The binder covers a mostly helical surface of an SMc04008-like domain-containing protein from an unclassified Erythrobacter. One target helix presents a strip of hydrophobic side chains edged by glutamates, while neighbouring helices and loops add further nonpolar, amide and basic groups.

Target sequence: MTDHNDPLDTLDDQYAAAAFRRLVRHLRHRHDAQNIELMGLAGFCRNCLADWIRDAGYEGDKAQARELIHGMPMEEWKATRQLPATEEQIAAMEKSLTRNKPDLR

The starting design is a helical minibinder of 71 residues: SLMTLRELKMMARIFLKTKDKEIKDIIAQIFLNYVSSERGLKNAQELYNSASEKDKKLIRKFRKEAYHFLQ

In silico complex, binder last:
Amino acid sequence: MTDHNDPLDTLDDQYAAAAFRRLVRHLRHRHDAQNIELMGLAGFCRNCLADWIRDAGYEGDKAQARELIHGMPMEEWKATRQLPATEEQIAAMEKSLTRNKPDLR
Amino acid sequence: SLMTLRELKMMARIFLKTKDKEIKDIIAQIFLNYVSSERGLKNAQELYNSASEKDKKLIRKFRKEAYHFLQ
């Protein structure tokens, strides 16, 4: 991380929090976008958001954080929303992850 | 240090055999973290490409199921 002023750092926490909640709810609605597809596109997915709230200090365990983000227990999400990953999706994710910052690997 | 074929096969066999979801998660995360760098991904591809047909089948099954598990 550089020491430069980033305008994002001055965004009021209330606005950031509201936008984050909207993002999470949107991703729940768009359950057709598989976590593996998000990984391939942008190097992160709903599971990453669960990790990030824990990194920020959320006291729930991994399963609780994933449930918070997905809006249901992960077992239910896997049974009702998740599709088997294709070979192409897996390869795209692997390539995409090599482009993430080292501290996120 | 770089992962060896023996180590990759061992991870694959343990992952596919165990019923313990915590052990599955640990092994899958180790593999994902390893291939998340250019060096690690290249090494894993080279190990796969040089592997016997039997070992290629094992590795393909492990990789697909591990990523499905983590998704």

The binder's second and third helices meet target K62, E94, L97 and T98. Its fourth helix lies against target E87, I90, M93 and E94, and its last residues reach target I36, N47 and K78. All structures and binding effects described here are computed predictions, not experimental findings.

## Mutant 1: D25E

Binder D25, in the second helix, forms a salt bridge with target K62. Lengthening it to glutamate leaves predicted binding about the same, and the starting design remains the running best. E25 makes the same salt bridge, which suggests that the flexible lysine can accommodate an acid of either length.

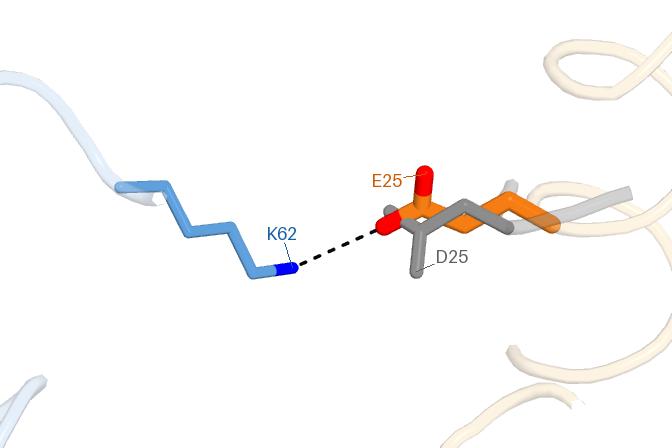
D25E beside target K62, with the old side chain in gray, the new one in orange and the target residue in blue. Here and below, any dashes link polar atoms that lie close in one sampled model; some don't hold up in repeat predictions, and the text doesn't count them.

## Mutant 2: E46D

This substitution shortens binder E46, a third-helix residue with no stable target contact. The predicted effect is neutral, and E46 is kept. The aspartate makes no lasting contact either, so the same charge simply sits on a shorter side chain outside the interface.

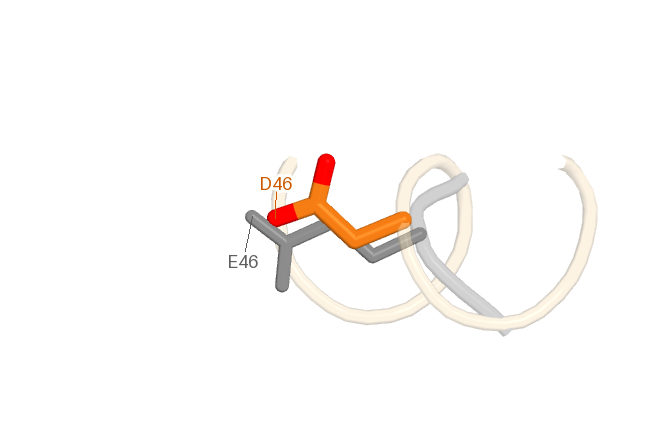
E46D, with no target residue near enough to be drawn.

## Mutant 3: K57E

Binder K57, in the fourth helix, has no consistent partner on the target, and glutamate reverses its charge. The mutant scores about level with the running best and is not carried forward. E57 also finds no partner, which probably explains why the sign of the charge matters little.

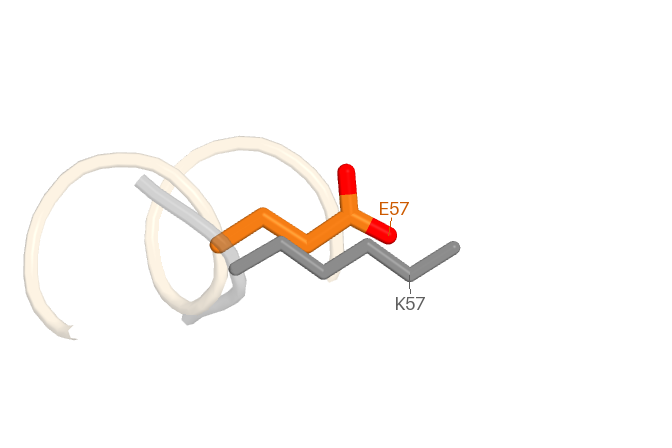
K57E, with no target residue within drawing range.

## Mutant 4: L41F

Binder L41, in the third helix, rests against target E94 and T98. Replacing it with the larger phenylalanine is predicted to impair binding, so leucine stays. F41 touches the same residues, and binder R63 gains packing against target E94. These contacts do not explain the loss, though a rigid ring may fit this helix surface less well.

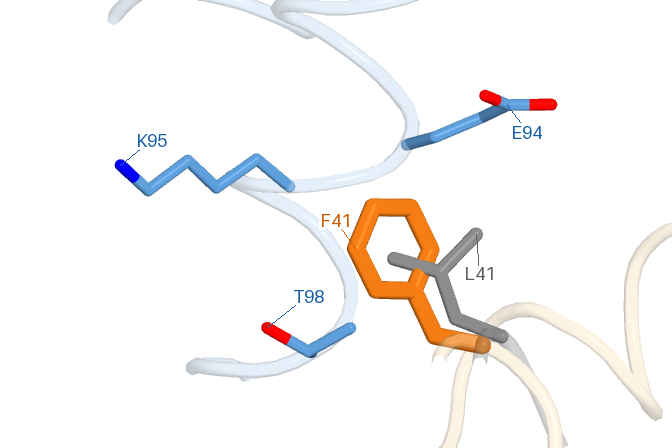
L41F with target E94, K95 and T98.

## Mutant 5: R13E

Here the charge is reversed at binder R13, a first-helix residue that does not steadily engage the target. Predicted binding is essentially unchanged, and the running best keeps R13. E13 likewise stays out of steady contact, consistent with a position that contributes little to recognition.

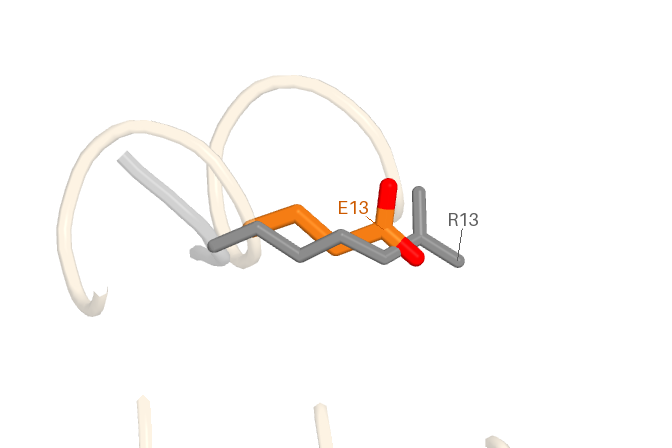
R13E, with no target residue close enough to show.

## Mutant 6: L41I

Binder L41, which lies against target E94 and T98, becomes its isomer isoleucine. The predicted effect is negative, and the substitution is dropped. I41 keeps the same neighbours. With size and hydrophobicity nearly unchanged, shape is a plausible cause: isoleucine branches next to the backbone, which restricts its placement and suits a helix less well.

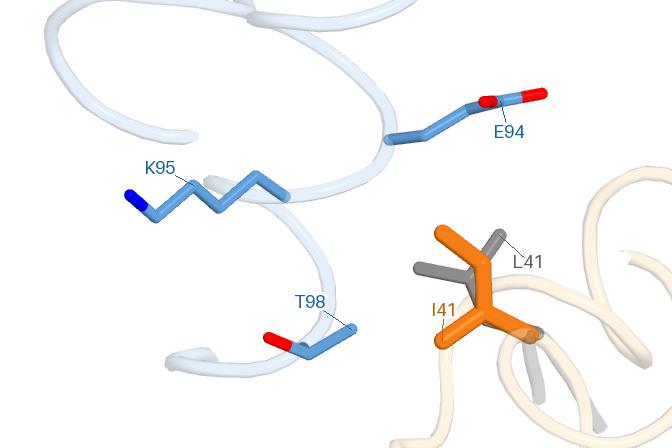
L41I beside target E94, K95 and T98.

## Mutant 7: Q71R

The binder's last residue, Q71, touches target I36 and hydrogen bonds to its backbone. With arginine there, the mutant scores below the running best and is set aside. R71 trades those contacts for packing against target M39 and a backbone hydrogen bond with target Q82. Losing the hold on target I36 while bringing a charge near nonpolar residues may account for the cost.

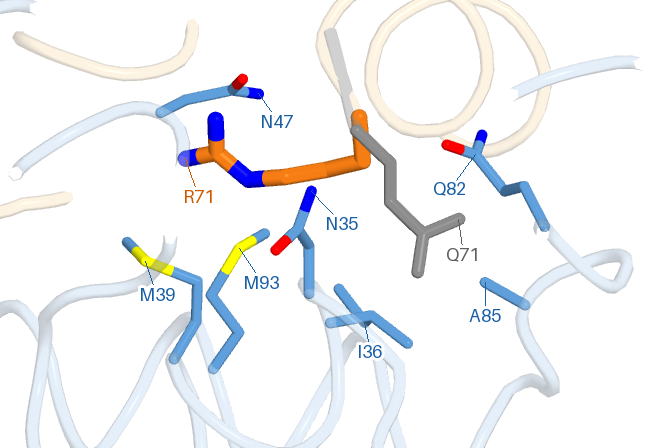
Q71R among target N35, I36, M39, N47, Q82, A85 and M93.

## Mutant 8: Y67L

Binder Y67, in the fourth helix, lies across target I90, M93 and E94 and hydrogen bonds to E94. Leucine in its place is predicted to impair binding, and tyrosine is retained.

L67 still meets target M93 and E94 but loses I90 and the hydrogen bond. Elsewhere, binder R63 gains packing against target E94, and binder L70 gains a backbone hydrogen bond with target R66. These apparently cannot compensate for a shorter side chain with no hydroxyl.

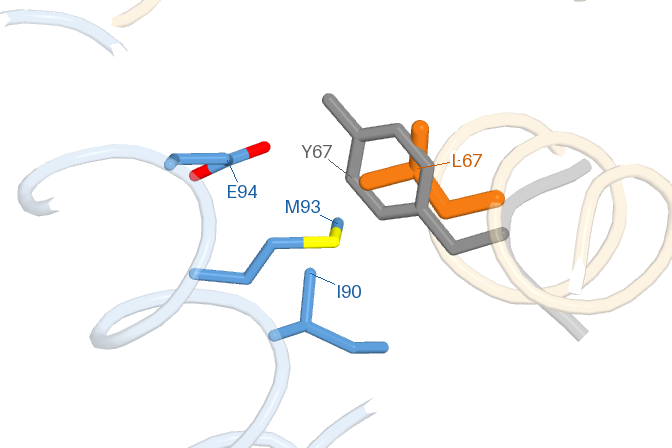
Y67L with target I90, M93 and E94.

## Mutant 9: L41Y

Tyrosine brings a ring and a hydroxyl to the spot where binder L41 meets target E94 and T98. This mutant scores below the running best, which keeps its leucine. Y41 has the same partners and adds no hydrogen bond, while binder R63 gains packing against target E94. Phenylalanine, isoleucine and tyrosine all preserve the contacts yet fall short, suggesting a preference for leucine's particular shape.

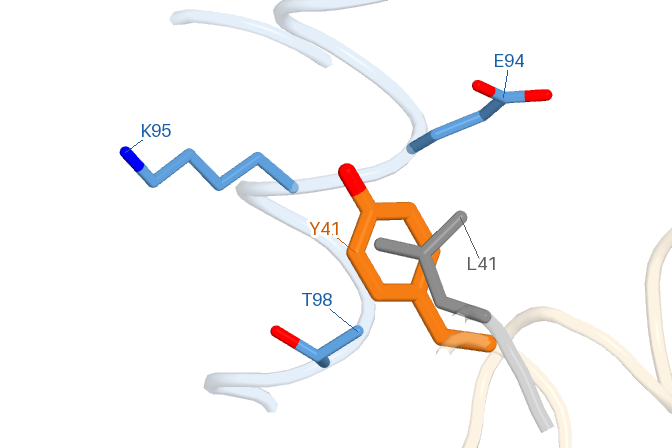
L41Y next to target E94, K95 and T98.

## Mutant 10: L70F

Binder L70, at the end of the fourth helix, makes a backbone hydrogen bond with target N47. The predicted effect of phenylalanine here is negative, so L70 remains. F70 has a backbone hydrogen bond with target R66 instead, and its ring finds no steady packing on the target. The extra bulk may shift the helix end without burying anything useful.

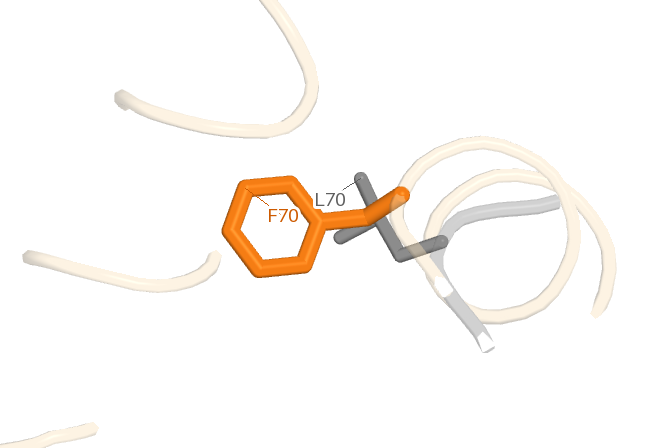
L70F, shown without any target residues.

## Mutant 11: V35K

Binder V35, in the second helix, only grazes target E94 and T98. Changing it to lysine is predicted to improve binding, and this mutant becomes the running best.

K35 lies along target E94 and forms a salt bridge with it, and binder L70 gains a backbone hydrogen bond with target R66. Lysine probably helps through both reach and charge: its long chain spans a gap that valine cannot, and its amino group complements the glutamate.

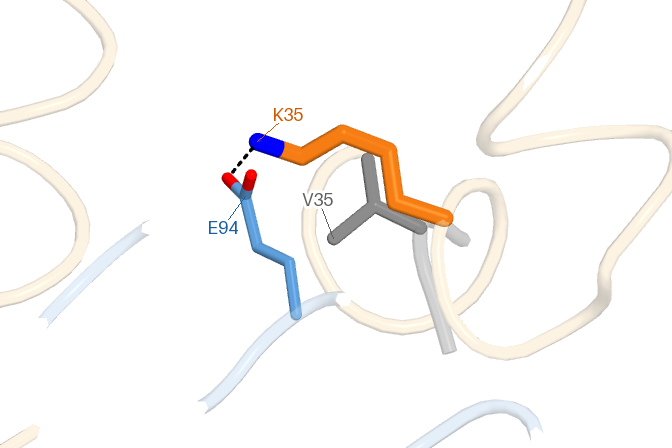
V35K beside target E94.

## Mutant 12: Q71H

In the running best, which now carries V35K, binder Q71 is modelled with a backbone hydrogen bond to target K78. Substituting histidine has a neutral predicted effect, and glutamine stays. H71 keeps that bond and adds a backbone hydrogen bond with target Q82. Its polar ring gains no steady packing, which may be why little changes.

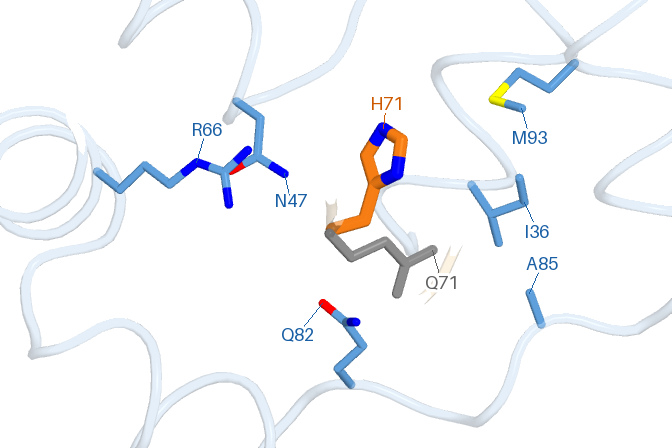
Q71H among target I36, N47, R66, Q82, A85 and M93.

## Mutant 13: Y67R

Arginine replaces binder Y67, which covers target I90, M93 and E94 and hydrogen bonds to E94. The mutant scores far below the running best and is discarded. It cannot be placed reliably on the target, so its contacts are unknown. Although arginine could in principle pair with the glutamate, a flexible, charged side chain is probably a poor substitute for a ring over the nonpolar residues.

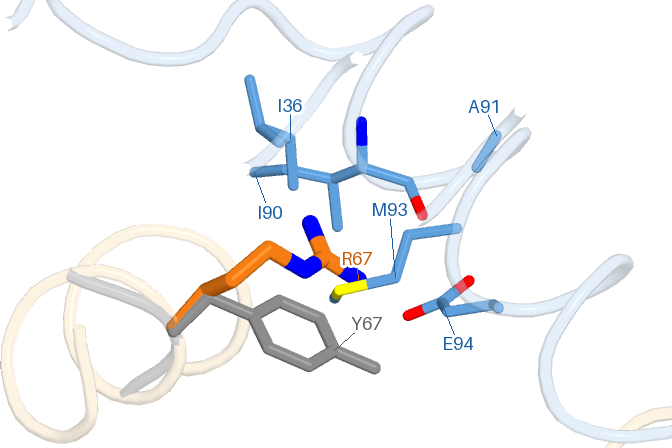
Y67R laid onto the earlier design's pose, with target I36, I90, A91, M93 and E94.

## Mutant 14: Y67H

Histidine puts a smaller, more polar ring where binder Y67 contacts target I90, M93 and E94. The predicted effect is negative, and Y67 is kept. H67 touches target I36, I90 and M93 but loses both the packing and the hydrogen bond with E94. Together with the leucine result, this suggests that tyrosine is favored because it covers the nonpolar patch and bonds to the glutamate at once.

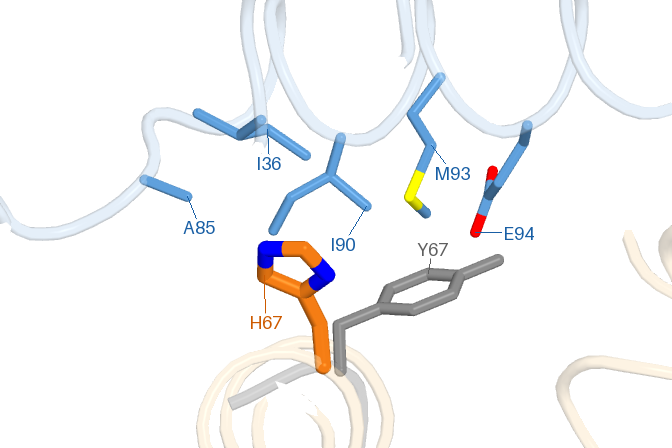
Y67H with target I36, A85, I90, M93 and E94.

## Mutant 15: R63Y

Binder R63, in the fourth helix, forms salt bridges with target E87 and E94 and leans on I90 between them. Tyrosine at this position is predicted to impair binding severely, so arginine stays. No dependable bound arrangement emerges from which to read new contacts. The likely cause is that a neutral ring, even if it covered the isoleucine, could not replace the charge pairing on either side.

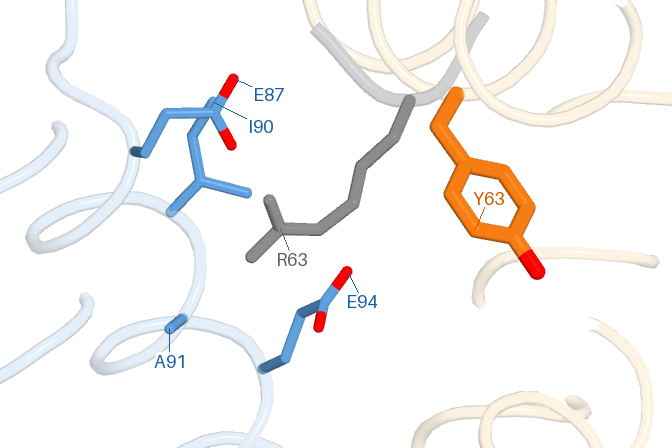
R63Y with target E87, I90, A91 and E94.

## Mutant 16: Q71F

Binder Q71, with its backbone hydrogen bond to target K78, becomes phenylalanine. The predicted effect is positive, making V35K/Q71F the running best.

F71 nestles among target I36, M39, C45 and M93 and makes a backbone hydrogen bond with target N35. Binder L32 now reaches target M93, and binder H68 gains backbone hydrogen bonds with target K78 and Q82, while binder L70 loses its bond to target R66. The ring probably fills a hydrophobic pocket that glutamine, arginine and histidine are too polar to occupy well, though the surrounding adjustments may also contribute.

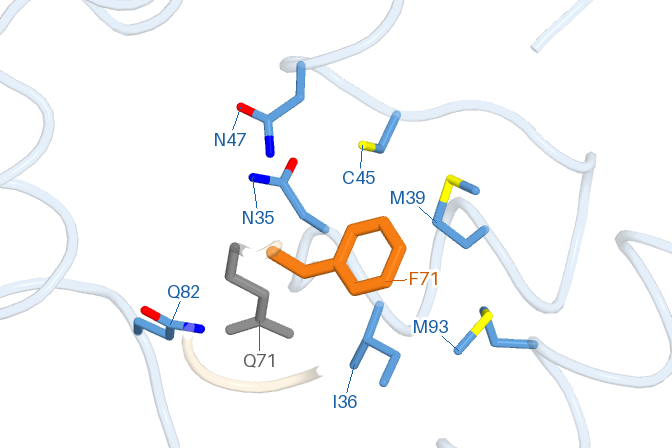
Q71F among target N35, I36, M39, C45, N47, Q82 and M93.

## Mutant 17: E38K

Binder E38, in the third helix, sits against target T98, and lysine reverses its charge. The mutant scores about the same as the running best, so E38 is retained. K38 touches the same threonine, suggesting that the contact depends on the aliphatic stem that both side chains share.

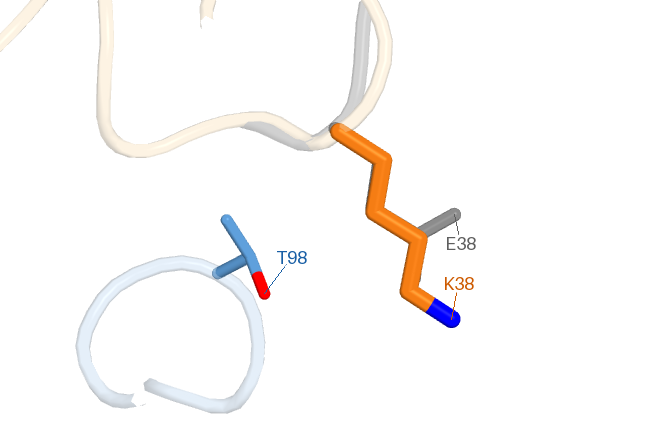
E38K beside target T98.

## The final design and what the target favors

The best design overall is V35K/Q71F, which scores far above the starting design and has a confidently predicted interface.

Final sequence: SLMTLRELKMMARIFLKTKDKEIKDIIAQIFLNYKSSERGLKNAQELYNSASEKDKKLIRKFRKEAYHFLF

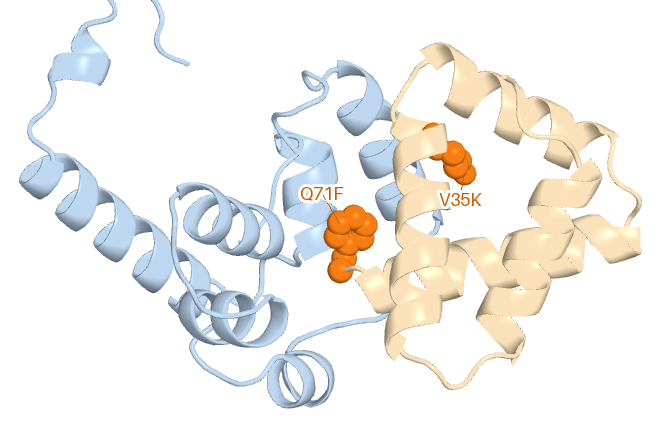
The whole final complex, with the target in pale blue, the binder in pale orange and the V35K/Q71F side chains as orange spheres.

The predictions favor a binder that meets the target's glutamates with long, basic side chains. Binder R63 spans target E87 and E94, and binder K35 also pairs with target E94. Binder Y67 joins this polar network to the hydrophobic strip, hydrogen bonding to target E94 while covering I90 and M93. At binder position 71, the preferred side chain is a nonpolar aromatic ring that sits among target I36, M39, C45 and M93.

Around this core, the predictions favor leucine at binder position 41 over aromatic or β-branched replacements, and leucine at position 70 over phenylalanine. Binder L32 contacts target M93 and L97, and backbone hydrogen bonds line the end of the binder's fourth helix, though no substitution isolates their contributions. There is more freedom at binder position 25, where either acid pairs with target K62, and at position 38, which accepts glutamate or lysine. The substitutions at binder positions 13, 46 and 57, outside the interface, make little predicted difference.

The changes most strongly disfavored are trading binder R63 for tyrosine and binder Y67 for arginine. The predictions also argue against leucine or histidine at binder position 67 and arginine at position 71. They favor keeping positive charge opposite the target's glutamates and aromatic rings against its nonpolar patches.